The target was a MerR family transcriptional regulator from Rummeliibacillus, possibly a single domain of the protein. Its binding site was largely helical, with exposed hydrophobic side chains lying among charged ones.

Target sequence: MKISKFIEAVCTTKDTVRHYEELGILNPIRKEKNARDYSEKDIEDFNVIKELQNLGFTLKDIQIIFQIKRETKCNSYELISTVLSILIARKKSLEEELIELQEKMQNLEELITQISKIKRGRR

Starting design, a 92-residue helical minibinder: SMREELLRGYEELAREVAEIMRRTAEIIRSPRSGEEAKRIARRLYEDARILLRFIRILIKLLRGEPLAEEDRQLAARTLFEGVEARARAMAQ

Folding the sequences together gives this model.
């Protein structure tokens, strides 16, 4: 199918599709005059990219996953090991955000305590 | 084995992400938390919950355990069907 029908089928934008092609994670077959022909496999690949993004994978992470799949498709442990490393990085990112939130909450608690001491000292 | 090493790594990660969920849930429930803190904690909780579900699917695959249909579909969409079949074969 041509890009206009593909965009409609996966509910996206032309810019998004071109970006995924530039990153090499979407690879439609080229026909005469270098025209792109999108297939059912391209729909499946697009949906996998979106599911991985929903799970918190970056486009860089997804590039690595697709590269390993192409190079080592018969070695499931290499893919599963790479996914573990990516998920550890996602956990670390979540943990860092949580630590930052807790620090802000602790600073606010300390300020409230100091204000309470001032009010009691005036009475 | 490599399978056992990977399984141990995923099991440890599952415990760590579950702890993030617990800590964010405490913030969400606390009357001492402001609305902005609760909003951030809800986002972190949801991200951790989704991450943990995916980790647990991978643990089941590595153990060779059966998956619920919705989890099998998620694994197939994200890890490609061939990986699931190979993981099951190696569990035997």

All structures and effects on binding described here were computed, and none was measured. Each step mutated the binder and was compared with the current lead, initially the starting design.

The first step combined Met2Arg, Gly9Arg and Ala37Gln. Met2 had packed against target Tyr77, Gly9 had grazed target Leu84, and Ala37 had rested on target Met105. The calculation was indifferent to the set, and it was not kept. Arg2 retained Tyr77, Arg9 lay against Leu84, and Gln37 reached both Leu101 and Met105, so broader contact brought no net predicted gain.

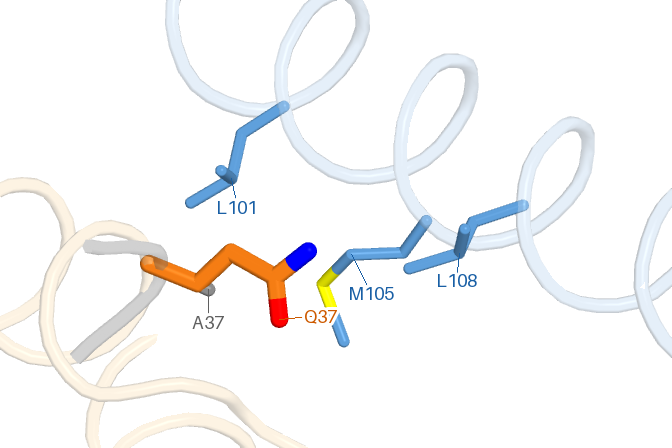
Ala37Gln near target Leu101, Met105 and Leu108, with the old side chain gray, the new one orange and target residues blue. Only one of the repeated predictions is pictured each time, with dashes for its possible hydrogen bonds; the description keeps to bonds found in a majority of the models.

Thr78Val altered a residue in the binder's third helix that sat against target Leu52. It was computed to be neutral and was set aside. Valine touched Leu52 and Leu55; its shape resembles threonine's, which suggested that the hydroxyl was dispensable.

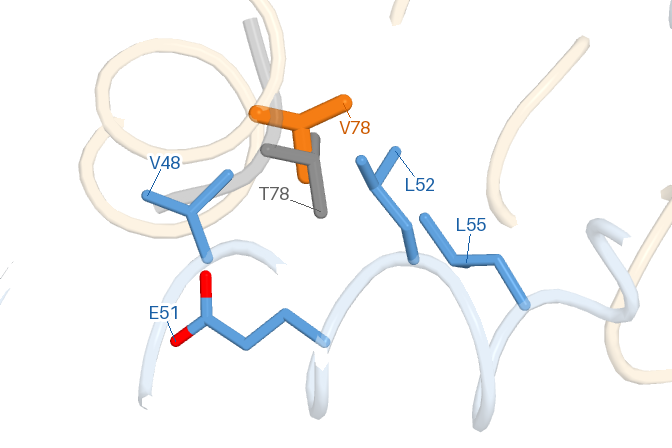
Thr78Val beside target Val48, Glu51, Leu52 and Leu55.

The next step joined Met2Arg and Ala37Gln, at the contacts with target Tyr77 and Met105, to Asp47Lys, where aspartate had lain against target Leu94. The calculation favored this combination, which became the current lead. Arg2 and Gln37 packed as in the first step, while Lys47 kept Leu94 and formed a salt bridge with target Glu97. Reversing the charge near a glutamate plausibly helped, although no variant isolated that mutation.

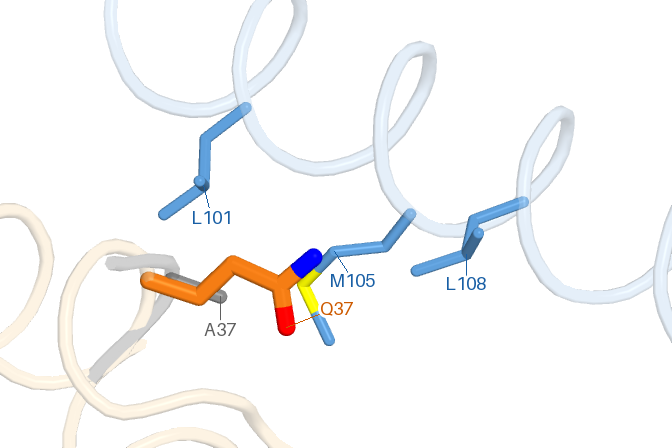
Ala37Gln with target Leu101, Met105 and Leu108.

Leu6Gln, Tyr10Leu and Ala25Arg followed, all in the first helix. Leu6 had touched target Tyr77, Ile80 and Ser81, Tyr10 had packed and hydrogen-bonded to the backbone at target Ile80 and Leu84, and Ala25 had no stable partner. Together they were expected to hurt. Gln6 gained hydrogen bonds to Ser81 and the Tyr77 backbone and Arg25 remained unengaged, but Leu10 kept only its packing on Leu84, a loss the new bonds may not have offset.

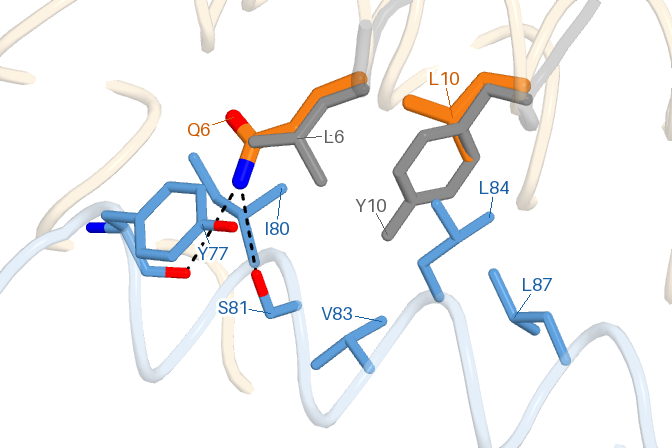
Leu6Gln and Tyr10Leu along target Tyr77, Ile80, Ser81 and Leu84.

Thr78Ala shortened the side chain that met target Leu52. The change was computed to be unfavorable. Alanine only brushed target Val48, Leu52 and Ile65. Since valine had been tolerated, the missing bulk was the likelier cause than the missing hydroxyl.

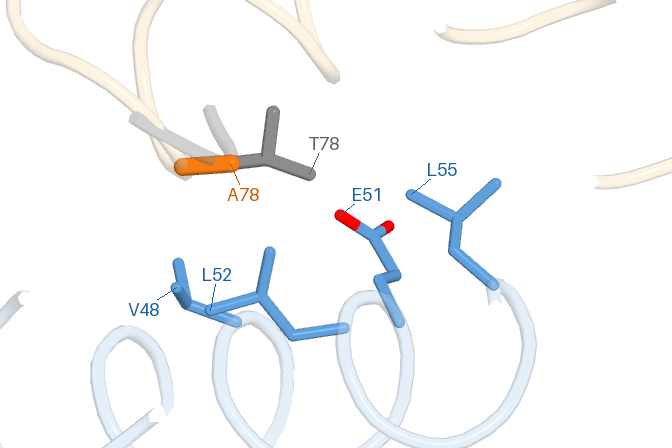
Thr78Ala near target Val48, Leu52 and Leu55.

Gly9Ala added a methyl group where the binder scarcely reached target Leu84. The calculation disfavored it. Alanine did pack on Leu84, and it normally suits a helix better than glycine, so the contacts offered no clear explanation.

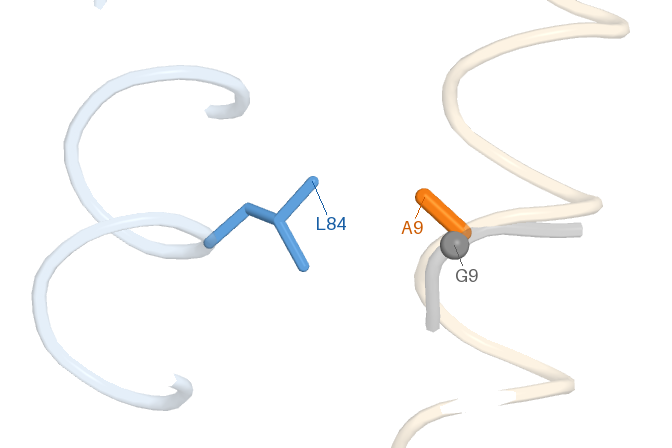
Gly9Ala opposite target Leu84.

In the second helix, Leu44Phe replaced a leucine lying across target Glu97 and Leu98. Predicted binding was about the same, and leucine stayed. The ring added target Leu94, but binder Arg43 lost its salt bridge to Glu97, and binder Thr24 and Leu51 each gave up a contact. Gains and losses may have cancelled.

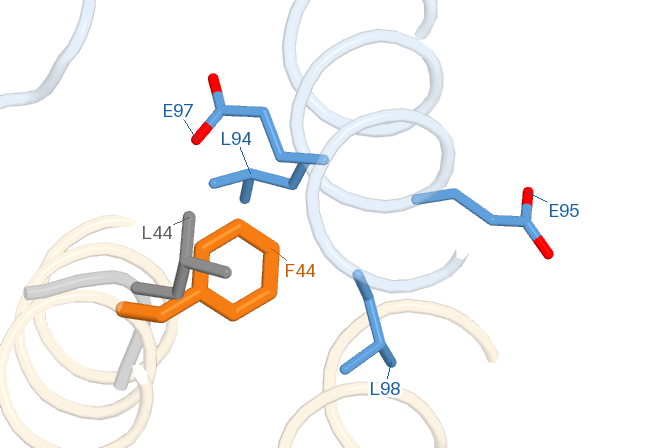
Leu44Phe among target Leu94, Glu97 and Leu98.

Glu16Asn, Leu58Phe and Thr78Ser were then introduced together. Glu16 had formed a salt bridge with target Lys91, Leu58 had skimmed target Val83 and Leu87, and Thr78 had leaned on target Leu52. This trio was expected to hurt. Phe58 settled on Val83, but Asn16 touched Lys91 without an ion pair and Ser78 no longer packed on Leu52. Either loss could have contributed.

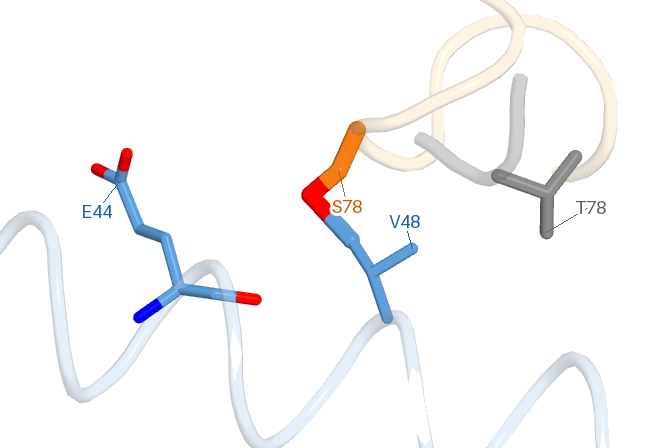
Thr78Ser near target Glu44 and Val48, with the old binder superimposed on the new pose.

Gly9Lys placed a long, positive side chain at the faint contact with target Leu84. It was disfavored by the calculation. Lysine lay against Leu84, and the binder's contacts with target Leu79 rearranged. Alanine had also been unfavorable, so charge alone seemed an insufficient explanation.

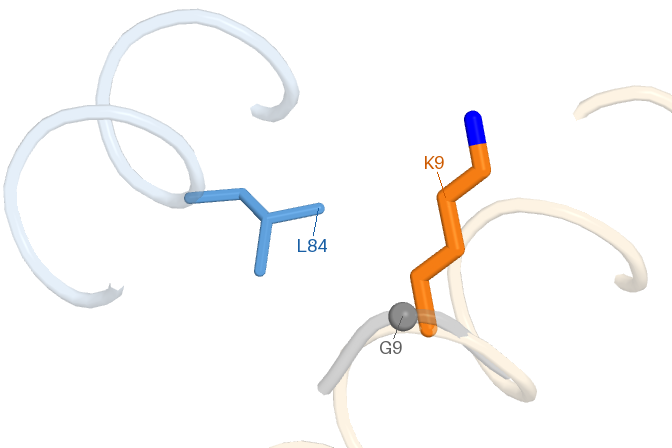
Gly9Lys next to target Leu84.

Tyr10Leu was next made by itself, replacing the ring that bridged target Ile80 and Leu84. It was computed to be unfavorable. Leucine held on to Leu84 but lost Ile80 and the backbone hydrogen bonding. Tyrosine's reach, its hydroxyl, or both therefore appeared to matter.

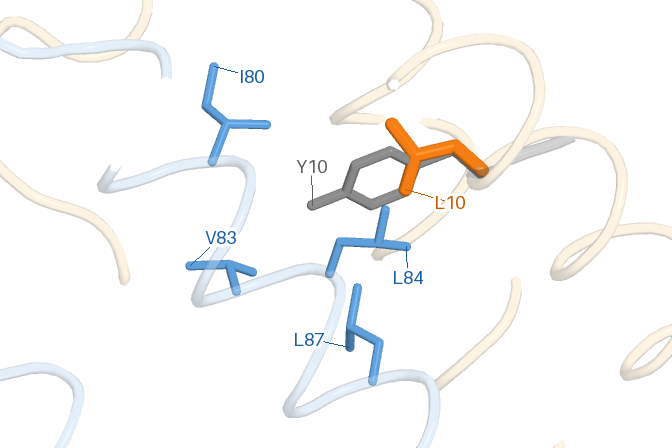
Tyr10Leu against target Ile80, Val83, Leu84 and Leu87.

Glu16Asp shortened the acidic partner of target Lys91. The calculation showed no clear preference, and glutamate was retained. Aspartate preserved the salt bridge, though it came close to the like charge of target Glu95. Length seemed secondary as long as the ion pair survived.

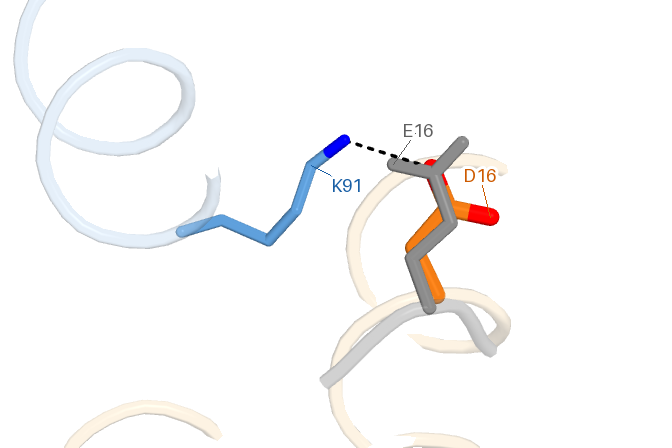
Glu16Asp facing target Lys91.

Another step combined Glu16Asp with Val17Ile and Phe54Met. Glu16 and Val17 had both touched target Lys91, while Phe54 had spanned target Leu55, Phe57 and Leu87. The set was expected to hurt. Asp16 and Ile17 stayed on Lys91, whereas Met54 reached only Leu55. Losing the ring from this hydrophobic cluster was a plausible cause, but it was not separated from the other mutations.

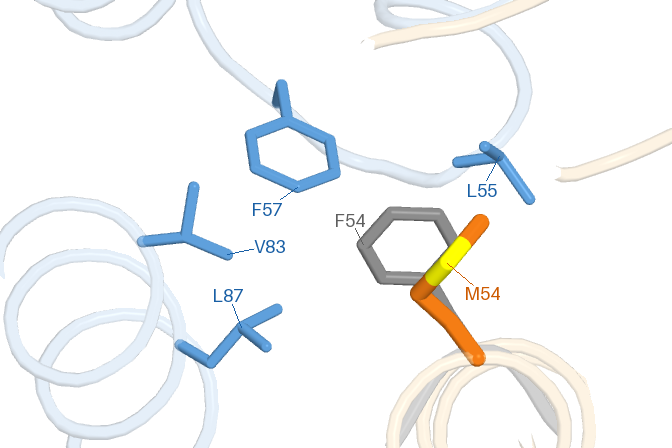
Phe54Met among target Leu55, Phe57, Val83 and Leu87.

Glu16Ile exchanged the salt-bridging partner of target Lys91 for a hydrophobic residue. The calculation disfavored the exchange. Isoleucine still packed on Lys91, but the ion pair vanished, as did binder Ile20's contact with that lysine. Taken with the aspartate result, this pointed to a preference for negative charge.

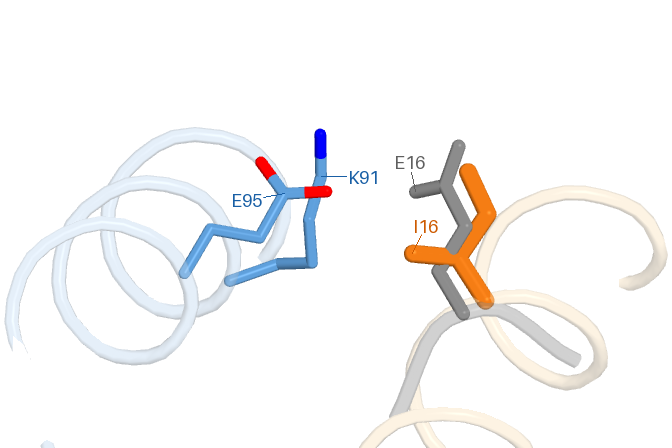
Glu16Ile near target Lys91 and Glu95.

Gly9Glu, Tyr10Leu and Ile50Ala together altered the slight contact with target Leu84, the ring on target Ile80 and Leu84, and the packing on target Leu55, respectively. They were computed to be unfavorable. Glu9 and Leu10 touched Leu84 and Ala50 still met Leu55, but the tyrosine's hydrogen bonding and binder Lys47's salt bridge were gone. Tyr10Leu had been unfavorable alone, so the other two could not be judged.

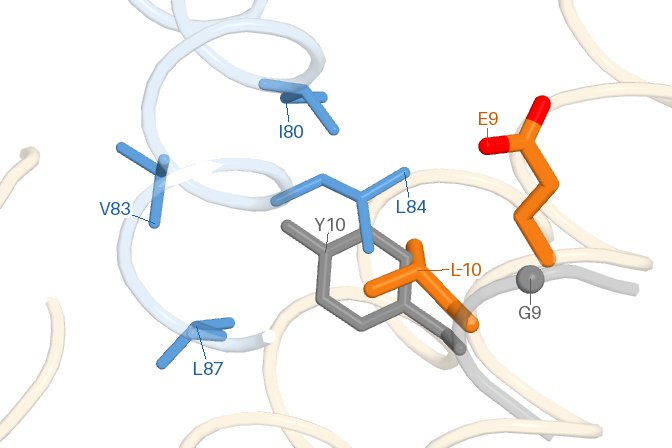
Tyr10Leu and Gly9Glu beside target Ile80, Leu84 and Leu87.

Ile40Val removed one carbon from a second-helix residue resting on target Leu101. It was expected to help, and was carried into the current lead. Valine kept the same partner. The smaller side chain may have let the helices sit together more comfortably, though the contacts did not show why.

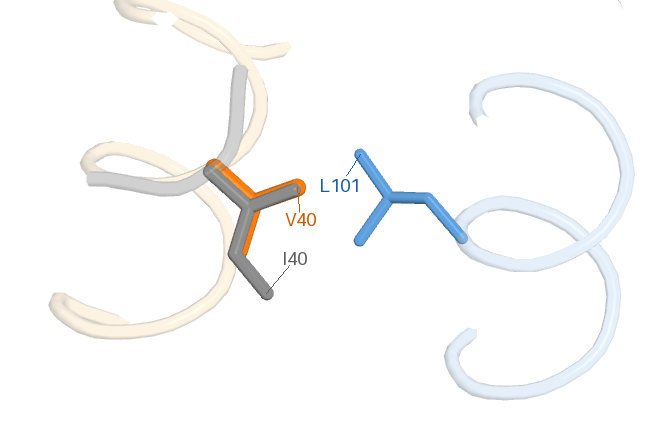
Ile40Val against target Leu101.

Gly9Arg was then made alone, where glycine barely met target Leu84. The calculation strongly disfavored it. Arginine packed on Leu84, while binder Phe54 lost target Leu87 and binder Leu74 lost target Glu51 and Leu55. A side chain here may have shifted the binder's seating, although this mutation had been part of a neutral combination in the first step, so its cost perhaps depended on context.

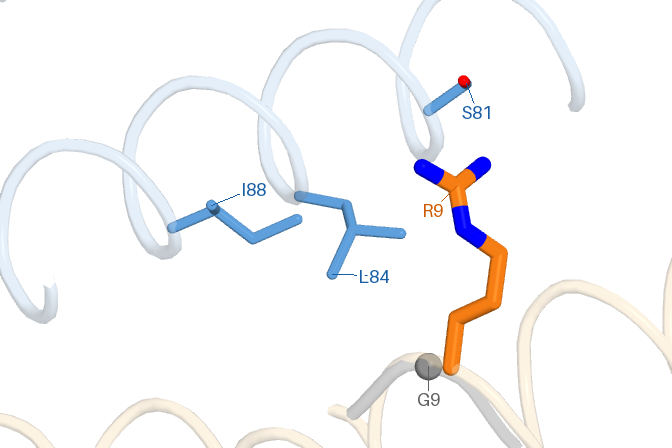
Gly9Arg near target Ser81, Leu84 and Ile88.

Ala91Arg changed a residue in the fourth helix that had no persistent contact with the target. It was computed to be unfavorable. Arginine found no partner either, and binder Leu74 lost target Leu55. Any effect was presumably indirect, and its origin was unclear.

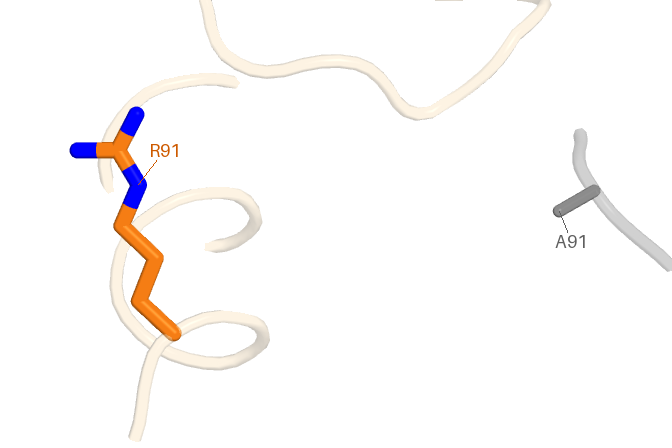
Ala91Arg, with the old binder superimposed on the new pose and no target residue near enough to be drawn.

Leu44Ile moved the branch point of the side chain covering target Glu97 and Leu98. It was neutral in the calculation and was not adopted. Isoleucine kept both contacts, and binder Ile20 gained target Leu94. As with phenylalanine, the position appeared tolerant of hydrophobic shape.

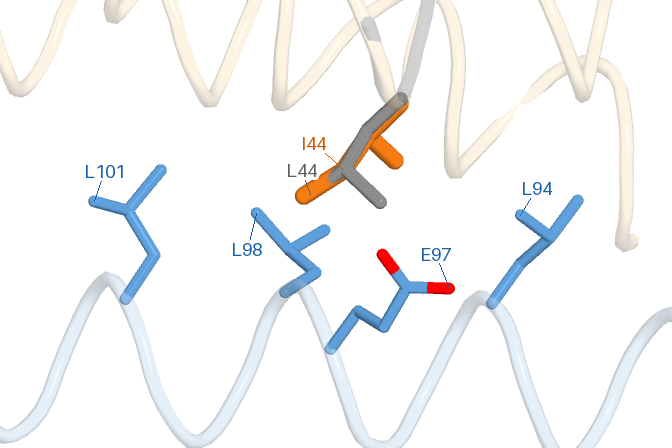
Leu44Ile among target Leu94, Glu97, Leu98 and Leu101.

The best design overall carried Met2Arg, Ala37Gln, Ile40Val and Asp47Lys. The calculation favored it over the start by a large margin and modelled its interface with confidence.

Final sequence: SRREELLRGYEELAREVAEIMRRTAEIIRSPRSGEEQKRVARRLYEKARILLRFIRILIKLLRGEPLAEEDRQLAARTLFEGVEARARAMAQ

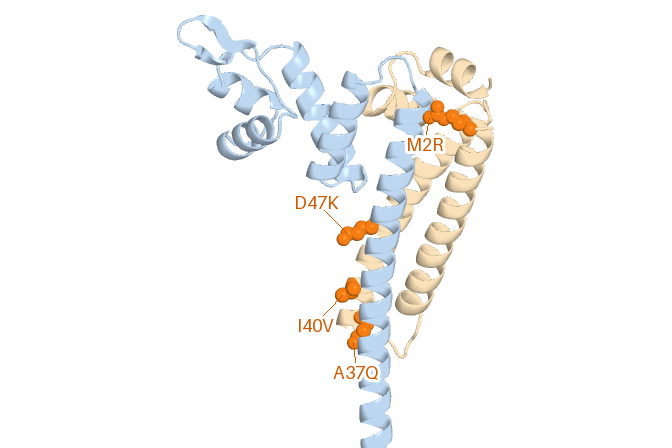
The whole final complex, with the target pale blue, the binder pale orange and side chains differing from the start as orange spheres.

For this target, the predictions favored a binder that covered the hydrophobic surface and paired with the charges beside it. Binder Tyr10 supplied packing and backbone hydrogen bonding at target Ile80 and Leu84, next to a glycine at position 9. Position 78 was best served by a branched residue such as threonine or valine against target Leu52, and position 40 by valine rather than isoleucine against target Leu101. Position 44 accepted leucine, isoleucine or phenylalanine over target Leu98. An acid was preferred at position 16, opposite target Lys91. Lysine at 47 facing target Glu97, and an aromatic ring at 54 among target Leu55, Phe57 and Leu87, were supported only by combined mutations.

The predictions argued against adding a side chain at binder position 9, shrinking residue 10 or 78, removing the charge at 16, or placing arginine at 91. Additional contact alone was a poor guide to computed binding.